# Designing a minibinder against a Streptomyces carrier domain

The target was a carrier domain-containing protein from Streptomyces, possibly represented here by a single domain. The binding site was largely helical, with acidic side chains surrounding exposed hydrophobic ones.

Target sequence: MYEELKEILVDELQVRAEDVAPTAGREEVGLDSLAAVELAALLSGRYGVRIHDYEVLEADTVADVAELLAERRAPASDRAPGTPAAPAPGVS

The starting binder had 91 residues and faced the site with two helices.

Starting sequence: PFVRVELRGDIITVYIIDDNGREHVFNVNIGPVRHLSDFDIARSVLRQIKPPIEDIPKRQYGGDEKKIMRKEAEVYRELLEQILEVLRAAQ

The two are predicted to dock like this:
């Protein structure tokens, strides 16, 4: 997922490729509030999953966002009961 | 915050009622970007009004960057959804 996420950051959000690294934080790649909303919409639309902007904002690094995306793309299963299986939350 | 979006011709009007009840109004001409996808039009609108939108939470929550960013994201998410809706309805 990381390489696919990097391509989206560079191509859709105009992040410089040299600024993107797995350990890069939101500030280092310029993921402010608007960019987080745009990224959440892009990821949700492209991969058919539910990614919330607040989840992007809570991520510490680019790798954390890639893990979130990979987790939401995984087929539903009886794994980890503490892992959210569907978007919940109530931001409206 | 309560948000509302209207489209008349090439003008998108954005209304925001902040948590203090104050109304903020922005007009954006989308004529120059009308050839883009609805998503890219919406992004262009939001990026044009980004500075004044971001000033609203800073005045309300000054100093708490996480709270400010979450509030900004709430506003942007609602606006994105409504801008896409009015663009879709105009097709």
């Amino acid at each position: 997922m990381y390489e696919e996420l990097k391509e989206i950051l560079v191509d859709e959000l105009q992040v410089r490729a040299e600024d993107v690294a797995p350990t890069a934080g939101r500030e280092e790649v310029g993921l402010d509030s608007l960019a987080a909303v745009e990224l959440a919409a892009l990821l949700s639309g492209r991969y058919g999953v539910r990614i919330h902007d607040y989840e992007v904002l809570e991520a510490d690094t680019v790798a954390d966002v890639a893990e979130l995306l990979a987790e939401r793309r995984a087929p539903a299963s009886d794994r980890a009961p503490g892992t959210p299986a569907a978007p919940a939350p109530g931001v409206s | 915050p309560f948000v509302r979006v209207e489209l008349r011709g090439d003008i998108i009007t954005v209304y925001i009622i902040d948590d203090n009840g104050r109304e903020h109004v922005f007009n954006v001409n989308i004529g120059p970007v009308r050839h883009l996808s609805d998503f890219d039009i919406a992004r262009s609108v939001l990026r044009q009004i980004k500075p004044p939108i971001e000033d609203i939470p800073k005045r309300q929550y000054g100093g708490d960057e996480k709270k400010i960013m979450r509030k900004e994201a709430e506003v942007y998410r609602e606006l994105l959804e409504q801008i896409l809706e009015v663009l879709r309805a105009a097709q």

All structures and outcomes below are predictions from a structural model, unverified by experiment. Each variant introduced mutations into the best design so far and was compared with it.

## 1. p.Tyr76Phe

Tyr76, in the binder's second helix, rested against the target's Ser33, Leu34 and Val37. With phenylalanine there, the variant was expected to bind about as well and was not kept. The ring retained the same partners, suggesting that the hydroxyl added little.

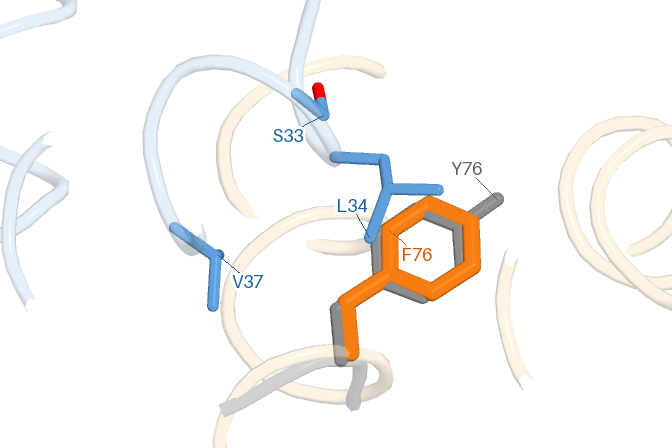
The p.Tyr76Phe mutation beside target Ser33, Leu34 and Val37, with the old side chain gray, the new one orange and target residues blue. These views use one predicted model apiece and draw its polar contacts as dashes; the text goes by what most predictions agree on, which may be fewer bonds.

## 2. p.Lys58Arg

Lys58, in the binder's first helix, had no lasting contact with the target. The model found the arginine variant no more or less likely to bind, so lysine stayed. Arginine preserved the charge and also remained clear of the target.

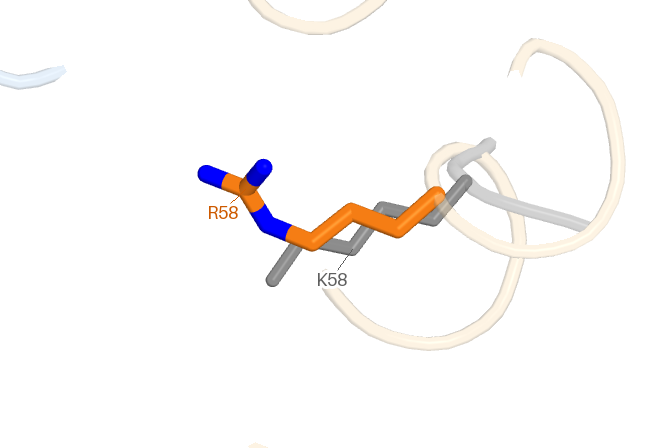
The p.Lys58Arg mutation, with no target residue near enough to draw.

## 3. p.Glu74Trp and p.Arg77Ile

In the second helix, Glu74 made no regular target contact, while Arg77 touched the target's Val37 and formed a salt bridge with its Asp53. A much weaker binder was expected, and the pair was dropped. Trp74 found no consistent partner, and Ile77 touched both residues but could not pair with the aspartate's charge. Binder Lys50 also lost its salt bridge to target Asp32. Lost charge pairing was a plausible cause, although the mutations were not separated.

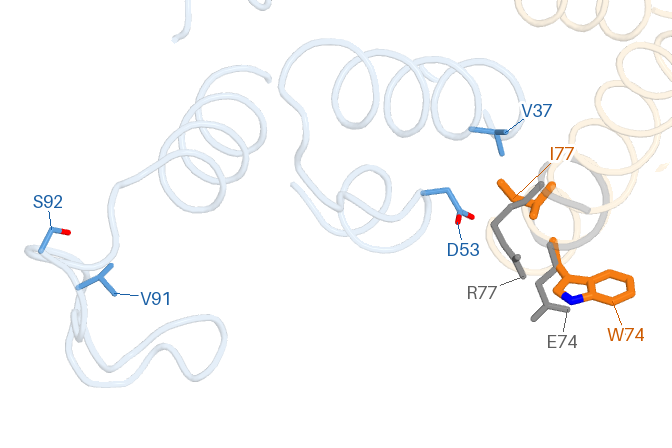
The p.Arg77Ile and p.Glu74Trp mutations, with target Val37, Asp53, Val91 and Ser92.

## 4. p.Phe39His and p.Arg43Asn

In the first helix, Phe39 lay against the target's Ala41 and Leu42. Arg43 formed salt bridges with target Glu12 and Glu38 and hydrogen-bonded to the Glu12 backbone. By the model, this variant was less likely to bind, and it was set aside. His39 lost hold of the target, and the short, neutral Asn43 only touched Glu38. Either the hydrophobic or the electrostatic loss could have been responsible.

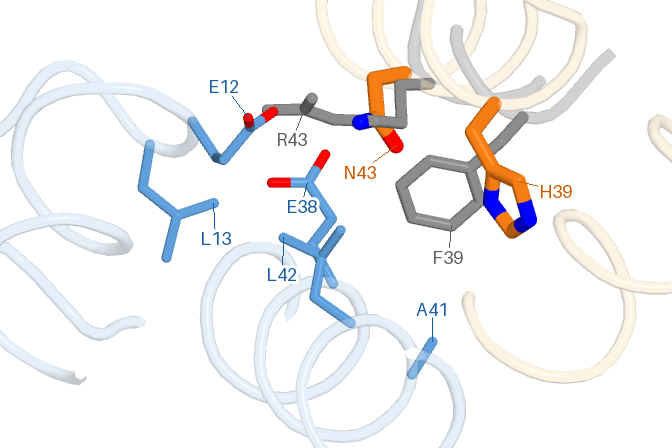
The p.Arg43Asn and p.Phe39His mutations, with target Glu12, Leu13, Glu38, Ala41 and Leu42.

## 5. p.Glu72Leu

Glu72, in the second helix, hydrogen-bonded to the target's Ser33. Leucine left the expected binding essentially unchanged and was not adopted. It only grazed the serine, but a backbone hydrogen bond appeared between binder Met69 and that residue, perhaps compensating.

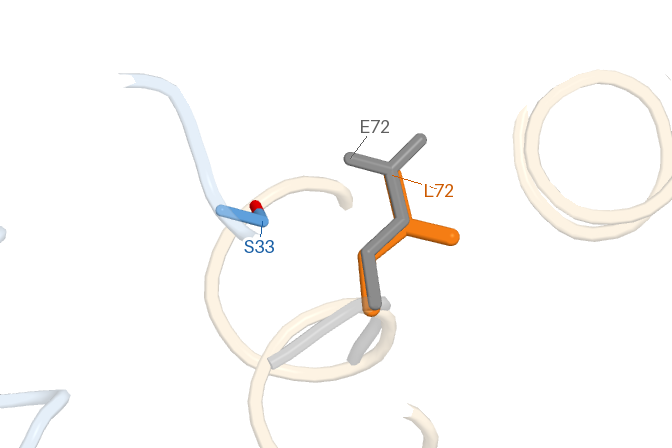
The p.Glu72Leu mutation beside target Ser33.

## 6. p.Ile17Val and p.Pro52Ala

Neither Ile17, in the binder's second strand, nor Pro52, in its first helix, engaged the target. The variant was expected to be a stronger binder and became the best design so far. Neither replacement engaged it either, so contacts did not explain the gain. Alanine generally suits helices better than proline, but its contribution was not isolated.

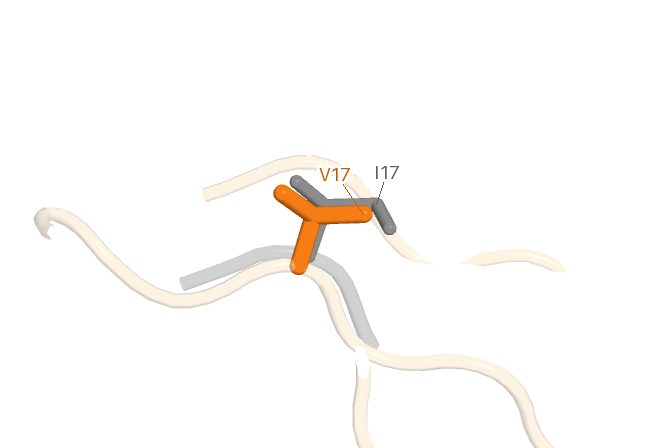
The p.Ile17Val mutation, with no target residue within drawing range.

## 7. p.Leu46Ile and p.Ala73Gly

Leu46, in the first helix, touched the target's Leu34, and Ala73, in the second, touched its Asp53. The model made this variant far less likely to bind, and it was discarded. Ile46 still met Leu34, while Gly73 merely brushed the target. Glycine offers no side chain for packing, and both replacements favor helices less than the originals, so either may have loosened the binding face.

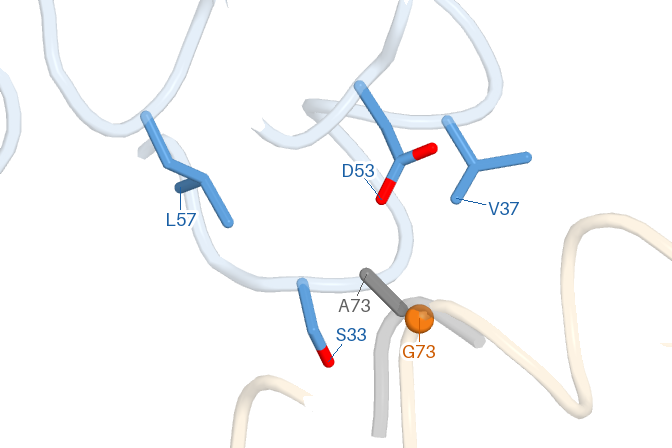
The p.Ala73Gly mutation, with target Ser33, Val37, Asp53 and Leu57.

## 8. p.Lys50Tyr

Lys50, in the first helix, formed a salt bridge with the target's Asp32 and leaned on its Leu34. Tyrosine was expected to give a weaker binder, so lysine remained. Tyr50 kept the Leu34 contact and hydrogen-bonded to Asp32. This single mutation suggested that a neutral hydrogen bond was a poor substitute for positive charge here.

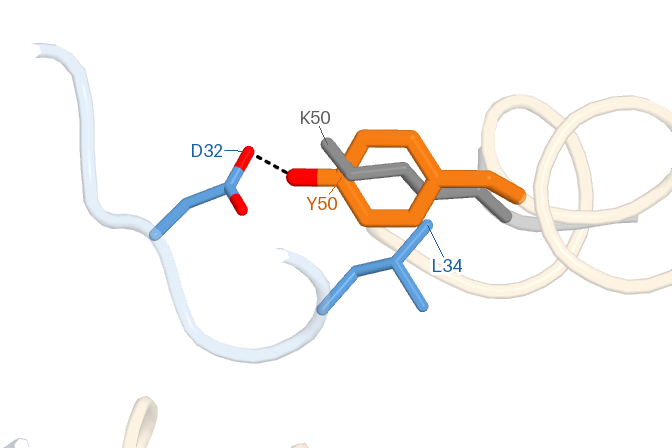
The p.Lys50Tyr mutation beside target Asp32 and Leu34.

## 9. p.Asn20Phe

Asn20 sat in a binder loop without a regular target partner. With phenylalanine, the design was more likely to bind, by the model, and became the best design so far. Phe20 also stayed off the target, and binder Glu54 lost a hydrogen bond to target Ser33. The contacts offered no explanation for the improvement.

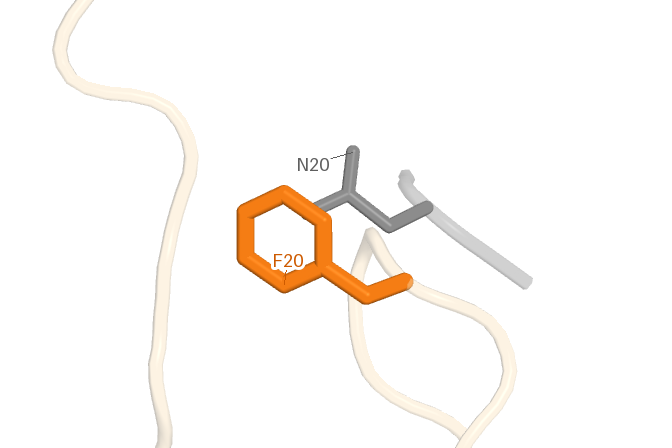
The p.Asn20Phe mutation, with no target residue close enough to show.

## 10. p.Arg70Met

Arg70, in the second helix, lay against the target's Tyr54. The methionine variant was expected to be a comparable binder and was not retained. Met70 spread across target Tyr54, Leu57 and Glu58, apparently without net benefit.

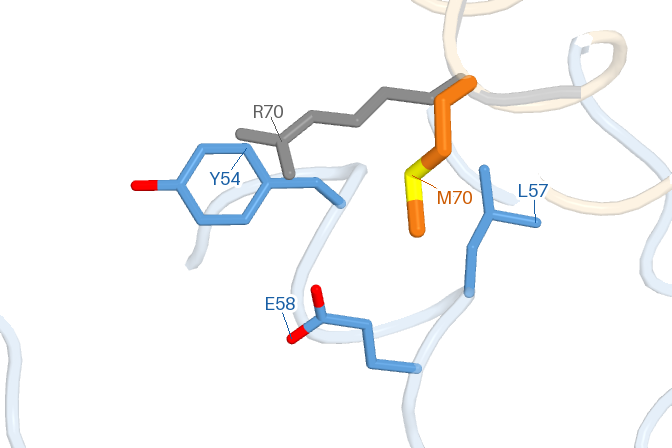
The p.Arg70Met mutation, with target Tyr54, Leu57 and Glu58.

## 11. p.Arg70Phe

The same arginine, still against target Tyr54, was next replaced by phenylalanine. The modelled likelihood of binding held level, and arginine stayed. Phe70 traded that contact for target Leu57 and Glu58. With charged, flexible hydrophobic and aromatic side chains faring alike, the position seemed tolerant.

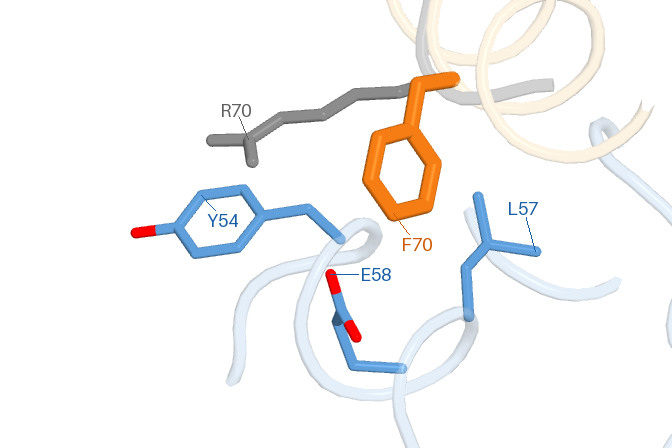
The p.Arg70Phe mutation, with target Tyr54, Leu57 and Glu58.

## 12. p.Asp40Arg and p.Ala73Leu

Asp40, in the first helix, sat near the like-charged target Glu12. Ala73 by now only skimmed the target's Ser33, Val37, Asp53 and Leu57. A stronger binder was expected, and this became the best design so far.

Arg40 formed a salt bridge with target Glu12 and a hydrogen bond to the backbone of target Asp11. Leu73 settled against the target's Ser33, Asp53 and Leu57. Binder Arg43 gave up its own Glu12 salt bridge but reached target Leu13. Turning repulsion into attraction and filling spare space could both have helped, though neither was tested alone.

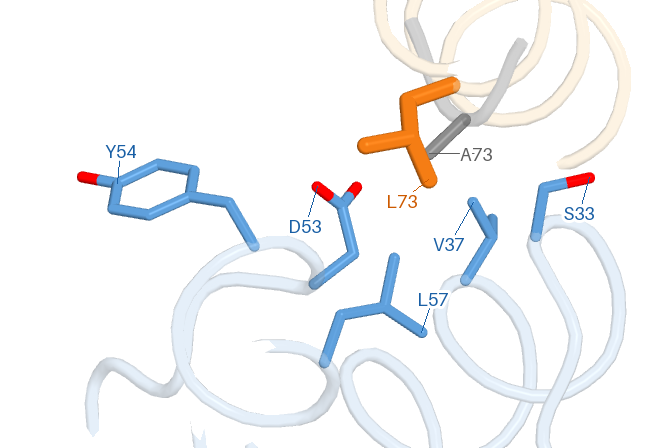
The p.Ala73Leu mutation, with target Ser33, Val37, Asp53, Tyr54 and Leu57.

## 13. p.Arg43Tyr and p.Lys50His

Arg43 now hydrogen-bonded to the target's Gln14 and the backbone of its Glu12 and Leu13, besides pairing with its Glu38. Lys50 still met target Asp32 and Leu34. This variant was far less likely to bind, by the model, and was dropped. Tyr43 touched the target's Leu13, Leu34 and Glu38 without those polar bonds, and His50 kept only Leu34. Binder Arg47 switched its salt bridge from target Glu38 to Asp32, and binder Arg40 lost its own. Packing probably could not replace the charged network.

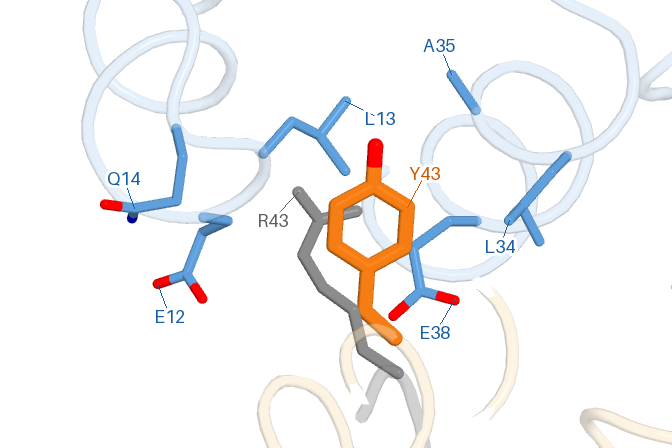
The p.Arg43Tyr mutation, with target Glu12, Leu13, Gln14, Leu34, Ala35 and Glu38.

## 14. p.Glu54Ser and p.Arg77Ser

Binder Glu54, in the first helix, lay near the like-charged target Asp32, while Arg77 paired with target Asp53. The double serine variant was expected to be a much weaker binder and was not kept. Ser54 had no lasting partner, and Ser77 hardly reached the target. Any relief of repulsion was apparently outweighed, perhaps by the missing salt bridge or by serine's weaker helix preference.

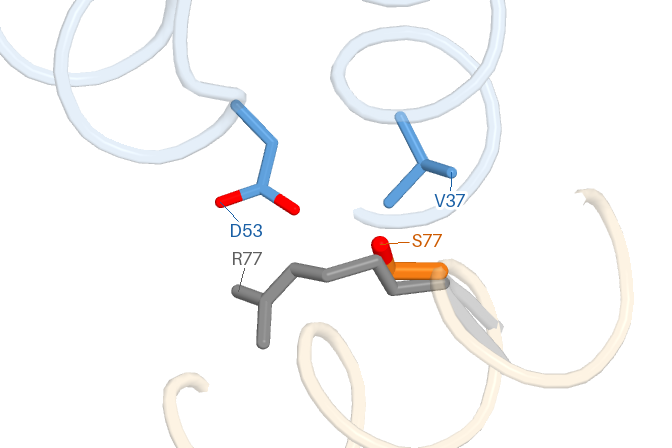
The p.Arg77Ser mutation beside target Val37 and Asp53.

## 15. p.Arg40Glu and p.Glu54Ser

Arg40 engaged the target's Glu12 and Asp11 backbone, and binder Glu54 still neighbored target Asp32. Binding became far less likely, by the model, so both mutations were discarded. Glu40 put negative charge back beside Glu12, and binder Arg43 lost its bonds to target Leu13 and Gln14. The charge reversal was a plausible culprit, but Ser54, again without a partner, was shared with the previous variant and could also have been costly.

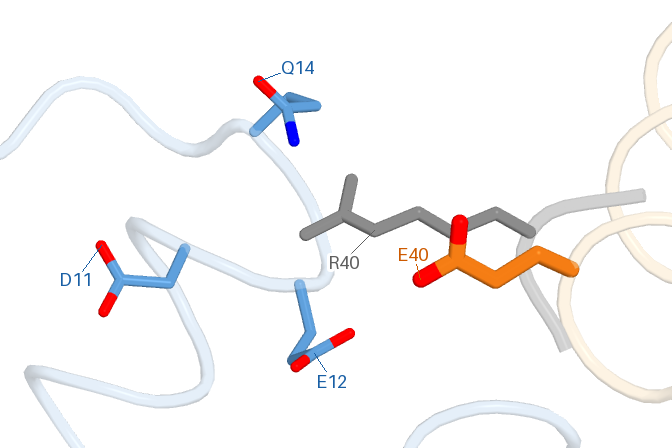
The p.Arg40Glu mutation, with target Asp11, Glu12 and Gln14.

## 16. p.Phe39Ile and p.Arg43Thr

Phe39 rested on the target's Glu38 and Leu42, and Arg43 linked target Glu38 with the stretch from Glu12 to Gln14. The expectation was a much weaker binder, and the pair was not adopted. Ile39 kept only Leu42, and Thr43 only touched Glu38. Threonine probably lacked the reach and charge for arginine's network, although the smaller residue at 39 may have contributed.

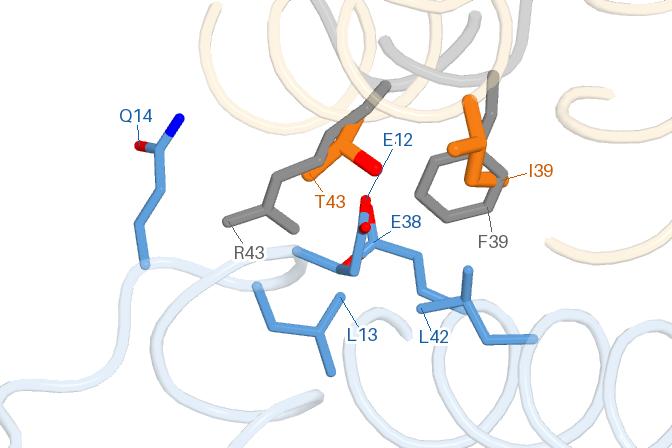
The p.Arg43Thr and p.Phe39Ile mutations, with target Glu12, Leu13, Gln14, Glu38 and Leu42.

## The final design and what the target favored

Variant 12 was the best overall, carrying p.Ile17Val, p.Asn20Phe, p.Asp40Arg, p.Pro52Ala and p.Ala73Leu. It was expected to be a much stronger binder than the start, with a confidently predicted interface.

Final sequence: PFVRVELRGDIITVYIVDDFGREHVFNVNIGPVRHLSDFRIARSVLRQIKPAIEDIPKRQYGGDEKKIMRKELEVYRELLEQILEVLRAAQ

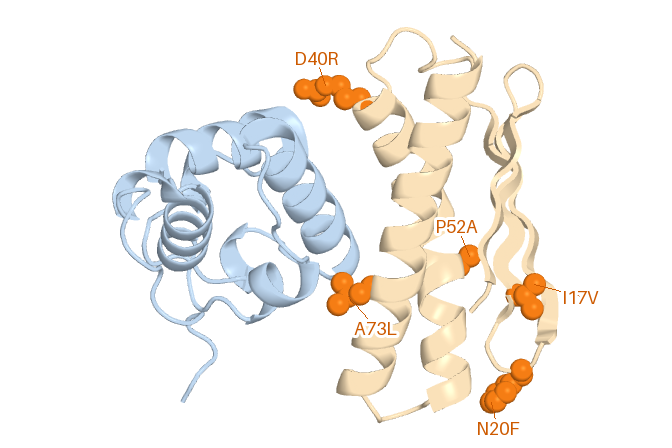
The final complex, with the target pale blue, the binder pale orange and side chains that differ from the start as orange spheres.

The predictions favored long, positive side chains facing the target's acids: binder Arg40 at Glu12, Arg43 and Arg47 at Glu38, Lys50 at Asp32, and Arg77 at Asp53. Only Lys50 was tested alone, but every variant replacing Arg43 or Arg77 was expected to bind more weakly.

They also favored hydrophobic cover, with binder Phe39 on target Leu42, Leu46 on Leu34, Met69 and Leu73 on Leu57, and Leu80 on Val37. Either tyrosine or phenylalanine served at binder position 76, over target Leu34 and Val37. Binder positions 70 and 72 tolerated the substitutions tried, while changes away from the interface could help for unexplained reasons.

The predictions argued against neutral replacements at binder positions 43, 50 and 77 and, on evidence from paired mutations, against an acid at 40, glycine at 73, serine at 54 or a smaller residue at 39.